# Engineering an antibody Fv against ribosomal protein uL24

The target was large ribosomal subunit protein uL24 from Candidatus Niyogibacteria: MAHIIKKNDSVKILSGKNRGSVGKVLRILSKEGKVVVEGVNIIKKHRRPRRQGEKGQVVQMPSPVHFSNVMLVCPSCSKPNRVKIILDPKGRKSRVCRRCLAGIS

The starting Fv had a heavy chain (HC) and a light chain (LC): VH: QVQLVQSGAEVKKTGSSVKVSCKASGYTFNKHAIHWVRQAPGQALEWMGHFIIAKLSPKYNDKFKGRVTLTVDRSMSTAYMELSSLRSEDTAMYYCKTGVNSLEYWGQGTMVTVSS VL: DIVMTQSPDSLAVSLGERATINCKSSQSLYDSDIESDLLTWYQQKPGQPPKLLIYWASKRMSGVPDRFSGSGSGTDFTLTISSLQAEDVAVYYCQNDDPDRITFGQGTKVEIK

The target site combined strand residues, including K12, M71, K84, I86 and V96, with loop residues, notably R19, S76 to R82, P89 and R98 to G103. It offered many positive charges alongside nonpolar patches.

Numbering runs sequentially along each chain. All structures, and all gains, losses and neutral results, were computed rather than measured. Each trial was built on and compared with the incumbent, the best design so far. The first incumbent was the starting Fv, which could not be placed reliably on the target.

## Trial 1: LC position 31

Changing D to N at LC position 31, in CDR-L1, was predicted to be damaging. The amide kept the shape of aspartate but removed a negative charge, possibly a drawback near a basic site. Neither version had a dependable placement to support that idea.

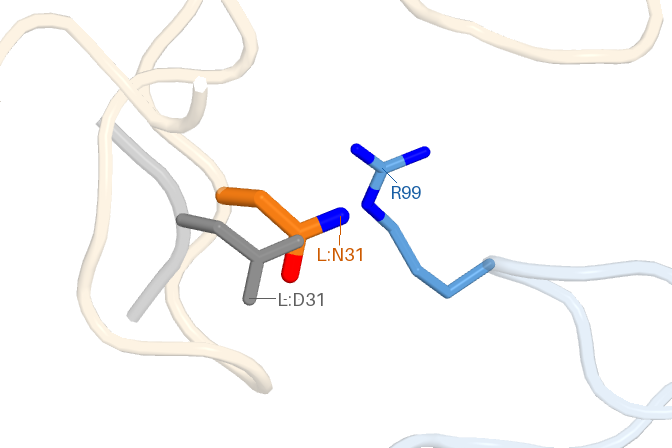
LC D31N near target R99, with the old side chain gray, the new one orange and target residues blue. Dashes in these pictures mark polar contacts in a single prediction; the discussion ignores those that don't recur across predictions.

## Trial 2: HC position 31

A damaging effect was predicted for K to Y at HC position 31, in CDR-H1. A flexible, charged side chain became an aromatic one, but its contacts were uncertain both before and after.

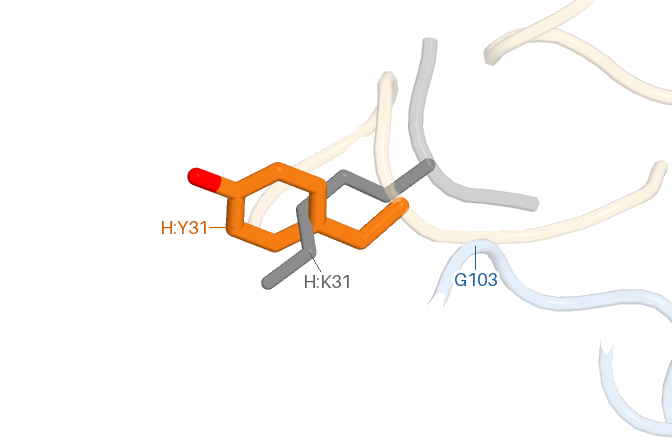
HC K31Y near target G103.

## Trial 3: HC position 56

The change from L to E at HC position 56, in CDR-H2, was predicted to be tolerated. Adding an acid here did not settle the binding mode, and the incumbent kept its leucine.

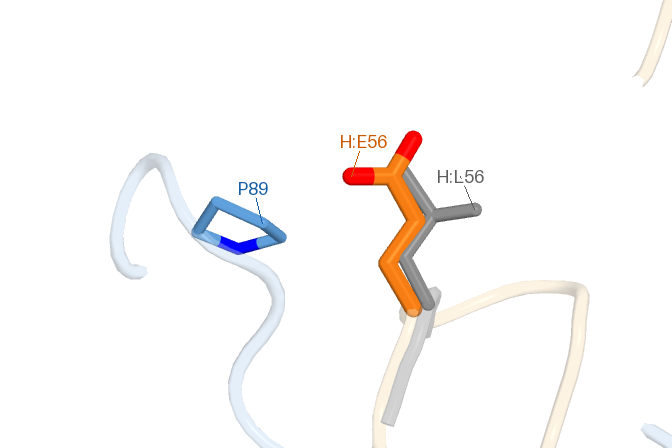
HC L56E near target P89.

## Trial 4: HC position 33

Substituting A to L at HC position 33, in CDR-H1, was predicted to be damaging. Leucine needs more room than alanine, although the models were too uncertain to establish crowding.

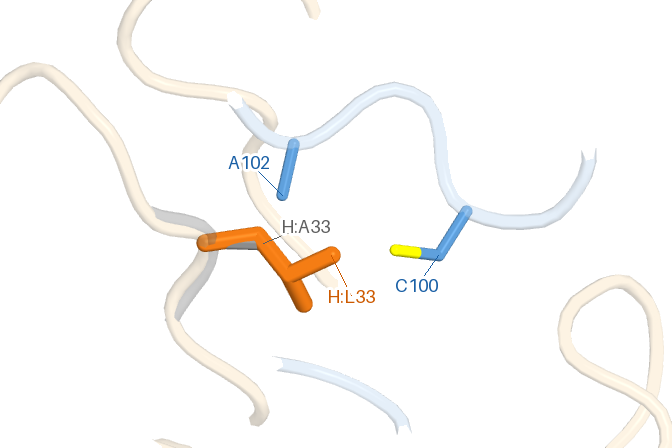
HC A33L near target C100 and A102, with the old binder laid onto the new pose.

## Trial 5: HC position 56 and LC position 100

Together, L to I at HC position 56 and D to I at LC position 100, in CDR-L3, were predicted to be damaging. One moved a side-chain branch and the other removed an acid. Their effects could not be separated, and no reliable contacts emerged.

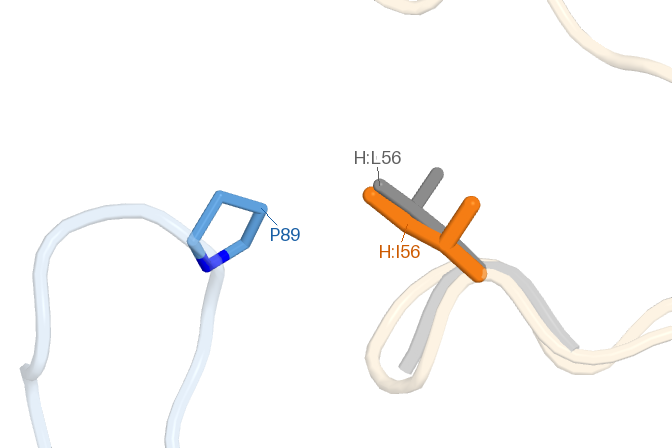
HC L56I near target P89, with the old binder laid onto the new pose.

## Trial 6: HC position 52

For I to L at HC position 52, in CDR-H2, the prediction was a tolerated change. Size and hydrophobicity were conserved, and the placement remained unresolved. Isoleucine stayed.

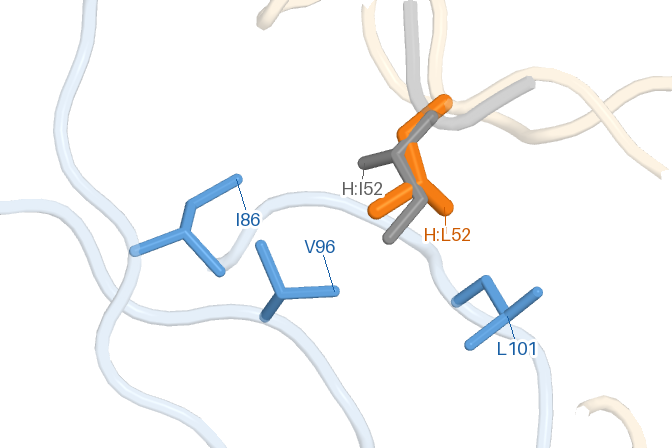
HC I52L near target I86, V96 and L101.

## Trial 7: HC position 102

Going from S to W at HC position 102, in CDR-H3, was predicted to be damaging. A large ring system replaced a small hydroxyl-bearing side chain, but no trustworthy contacts explained the decline.

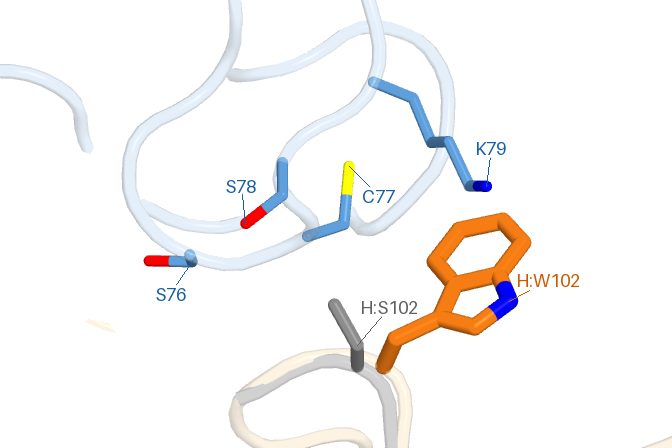
HC S102W beside target S76 to K79.

## Trial 8: LC position 34

The change from I to W at LC position 34, in CDR-L1, was predicted to be damaging. The added bulk may have been hard to accommodate, though the binding mode was still undefined.

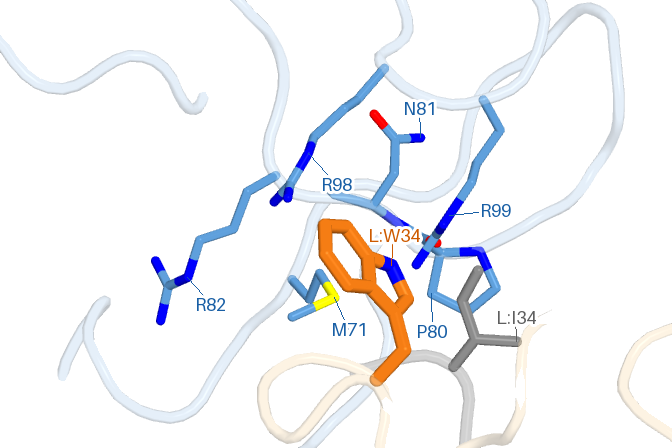
LC I34W near target M71, P80, R82 and R99.

## Trial 9: LC position 33

Changing D to S at LC position 33, in CDR-L1, was predicted to be tolerated. Losing this acid mattered little in a design that lacked a settled orientation. The starting Fv remained the incumbent.

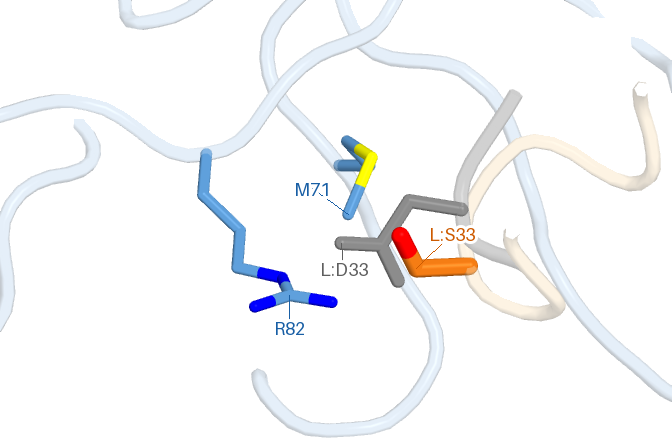
LC D33S near target M71 and R82.

## Trial 10: HC position 99 and LC position 34

The pairing of G to E at HC position 99, in CDR-H3, with I to T at LC position 34 was predicted to be advantageous. The Fv could now be placed with confidence. HC E99 formed a salt bridge with target K79 and packed against target C100, while LC T34 rested on target P80.

Glutamate supplied reach and a complementary charge where glycine had no side chain, and threonine offered a smaller, more polar surface than isoleucine. Either or both could have produced the gain. Both were carried forward.

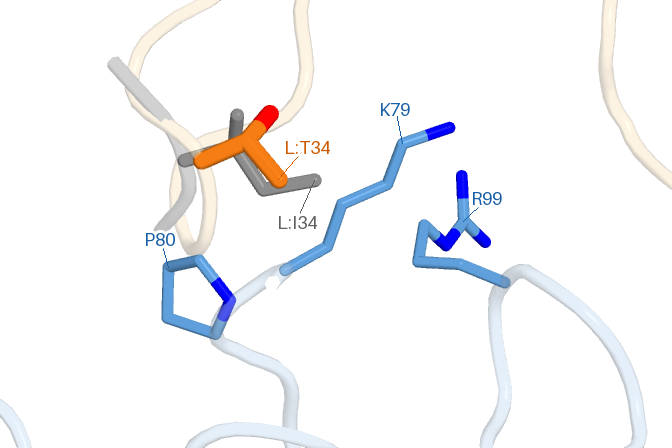
LC I34T near target K79, P80 and R99.

## Trial 11: HC position 54

An advantageous effect was predicted for A to V at HC position 54, in CDR-H2. Alanine had only grazed target G103, whereas valine packed against it. Glycine leaves its backbone exposed, and the extra methyl groups plausibly closed a gap there. Elsewhere, HC S102 gained packing against target C77, and HC I52 lost contact with target V96. This design became the incumbent.

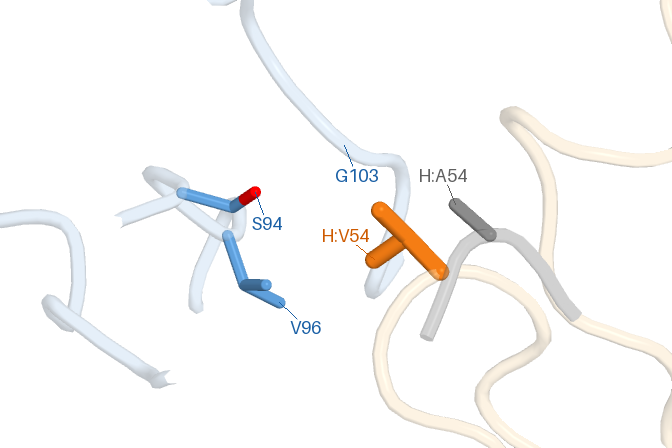
HC A54V near target S94, V96 and G103.

## Trial 12: HC position 55

Changing K to V at HC position 55, in CDR-H2, was predicted to be advantageous. Lysine had packed against target I86 alone; valine touched both I86 and D88. HC I52 regained target V96, while HC S102 gave up its packing against target C77. A compact hydrophobic group probably suited this stretch of strand better than a long, charged one. Valine was kept in the new incumbent.

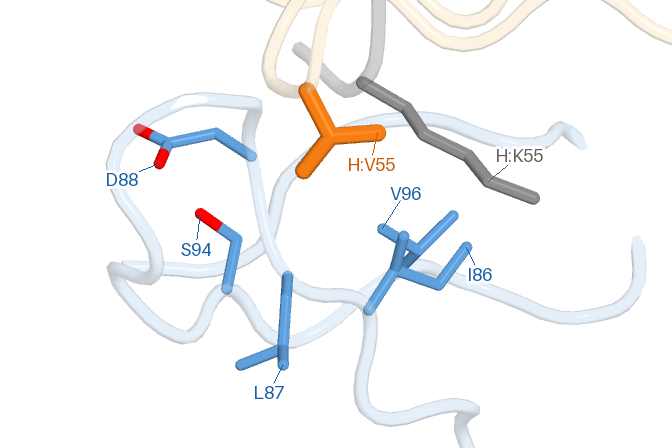
HC K55V near target I86, D88 and V96.

## Trial 13: LC position 99

The change from P to L at LC position 99, in CDR-L3, was predicted to be damaging. Proline had packed against target R99 and L101. Leucine kept both and added target C100, so the contacts did not explain the result. Proline's ring may have held the loop in a useful shape, which extra packing could not replace.

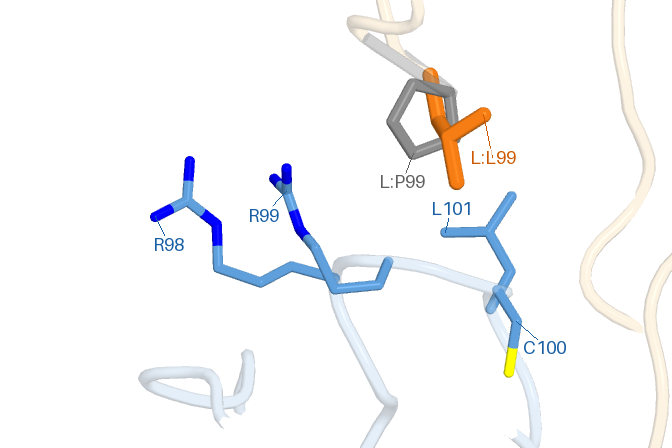
LC P99L beside target R98 to L101.

## Trial 14: HC position 54

Reverting V to A at HC position 54 was predicted to be tolerated. Packing against target G103 dwindled to a marginal touch, but HC V55 now reached target V96. That may have compensated, suggesting that valine at HC position 54 mattered less once its neighbour was also valine. The incumbent retained V54.

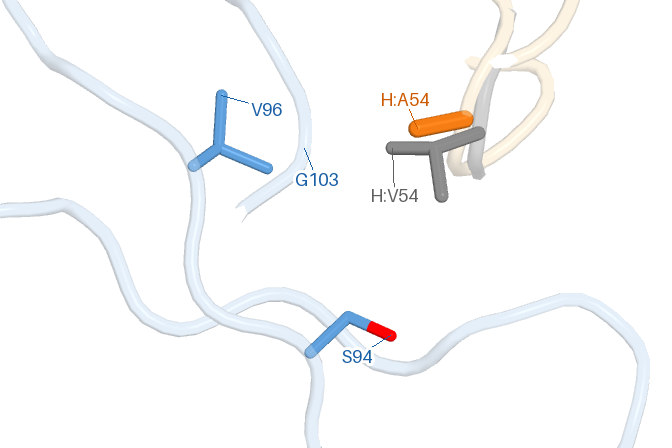
HC V54A near target S94, V96 and G103.

## Trial 15: HC position 102 and LC position 33

Combining S to Y at HC position 102 with D to L at LC position 33 was predicted to be severely damaging. HC S102 had hydrogen-bonded to the backbone of target C77. Tyrosine instead packed against C77 and made a backbone-to-backbone hydrogen bond with target S76.

LC D33 had packed against target M71 and N81 and held target R82 through both a salt bridge and a hydrogen bond to its backbone. Leucine, which has no polar side-chain atoms, merely packed against M71 and R82. LC E35 also lost its salt bridge with target K12, while LC Y55 gained contact with target K79. The new packing seemingly failed to repay the lost polar interactions, but neither change could be blamed alone.

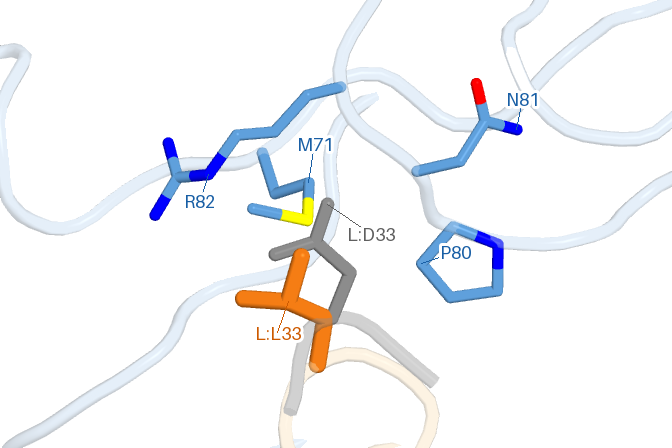
LC D33L near target M71, P80, N81 and R82.

## Trial 16: LC position 33

For D to E at LC position 33, the effect was predicted to be tolerated. The longer acid still touched target M71 and N81 and hydrogen-bonded to the backbone of target R82, but packed against that arginine instead of forming a salt bridge. The bridge therefore appeared dispensable when the other contacts survived. Aspartate stayed.

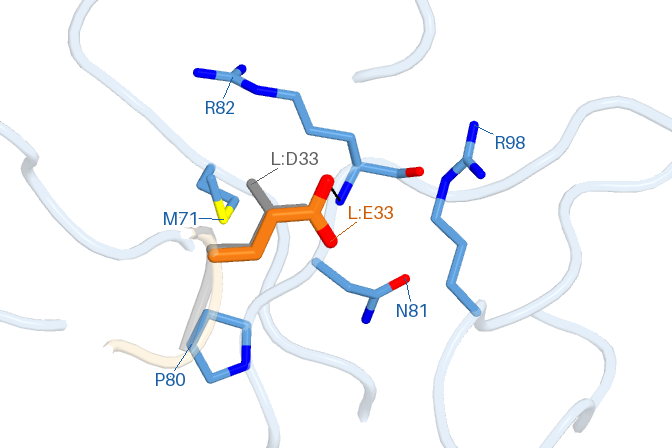
LC D33E near target M71, N81, R82 and R98.

## Trial 17: HC positions 31 and 55

Making K to L at HC position 31 together with V to D at HC position 55 was predicted to be severely damaging. HC L31 preserved the backbone-to-backbone hydrogen bond with target G103. HC D55 kept contact with target I86 but lost D88. HC V54 shifted from target G103 to V96, HC I52 lost target V96, and HC E99 lost target C100.

An acid beside nonpolar I86 and acidic D88 of the target could have incurred both desolvation and repulsion. The leucine may also have contributed, since neither change was tested alone.

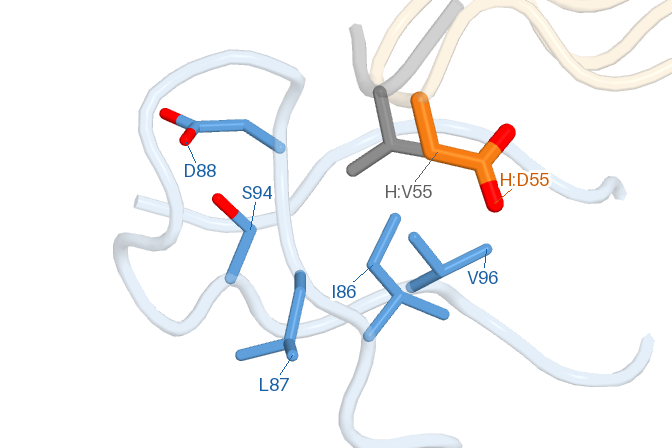
HC V55D near target I86, D88 and V96.

## The resulting design

The best design came from trial 12 and carried HC A54V, K55V and G99E with LC I34T: VH: QVQLVQSGAEVKKTGSSVKVSCKASGYTFNKHAIHWVRQAPGQALEWMGHFIIVVLSPKYNDKFKGRVTLTVDRSMSTAYMELSSLRSEDTAMYYCKTEVNSLEYWGQGTMVTVSS VL: DIVMTQSPDSLAVSLGERATINCKSSQSLYDSDTESDLLTWYQQKPGQPPKLLIYWASKRMSGVPDRFSGSGSGTDFTLTISSLQAEDVAVYYCQNDDPDRITFGQGTKVEIK

It was predicted to be far better than the starting Fv, with a confidently modelled interface. The HC E99 salt bridge and LC T34 packing seen in trial 10 were not evident in this model.

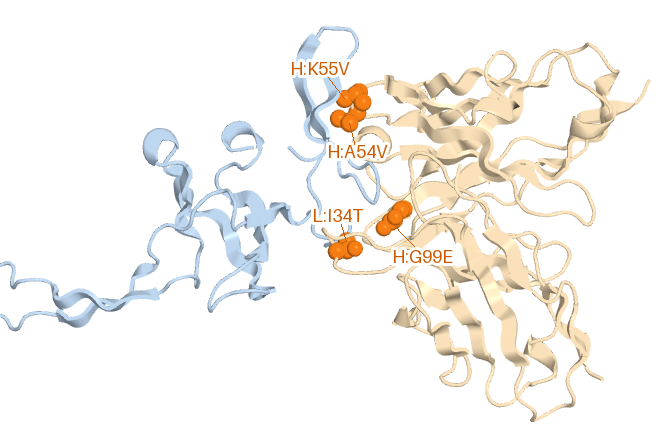
The final complex, with the target pale blue, the binder pale orange and side chains that differ from the start as orange spheres.

## What the predictions favored

The predictions favored compact nonpolar side chains against the target's hydrophobic patch. HC A33, H50 and I52 and LC P99 surrounded target L101, with HC I52 also reaching V96. HC V55 covered target I86 and D88, and HC L56 met P89. At HC position 54, beside target G103, either valine or alanine served once HC V55 was present.

Acids faced the target's basic residues: LC D33 paired with R82, LC E35 with K12 and R19, and LC D100 with K84. Glutamate was also acceptable at LC position 33. HC K31 and S102 hydrogen-bonded to the target backbone at G103 and C77, while HC E99, LC L38 and LC W56 packed against target C100, R99 and K79, respectively. HC E99 and LC T34 were supported only as a pair.

The predictions argued against leucine at LC position 99 and against both paired changes in trials 15 and 17. With less structural certainty, they also disfavored bulky replacements at HC positions 31, 33 and 102 and LC position 34, asparagine at LC position 31, and the paired isoleucines of trial 5. Overall, they favored snug packing with polar contacts and loop shape preserved, rather than added bulk.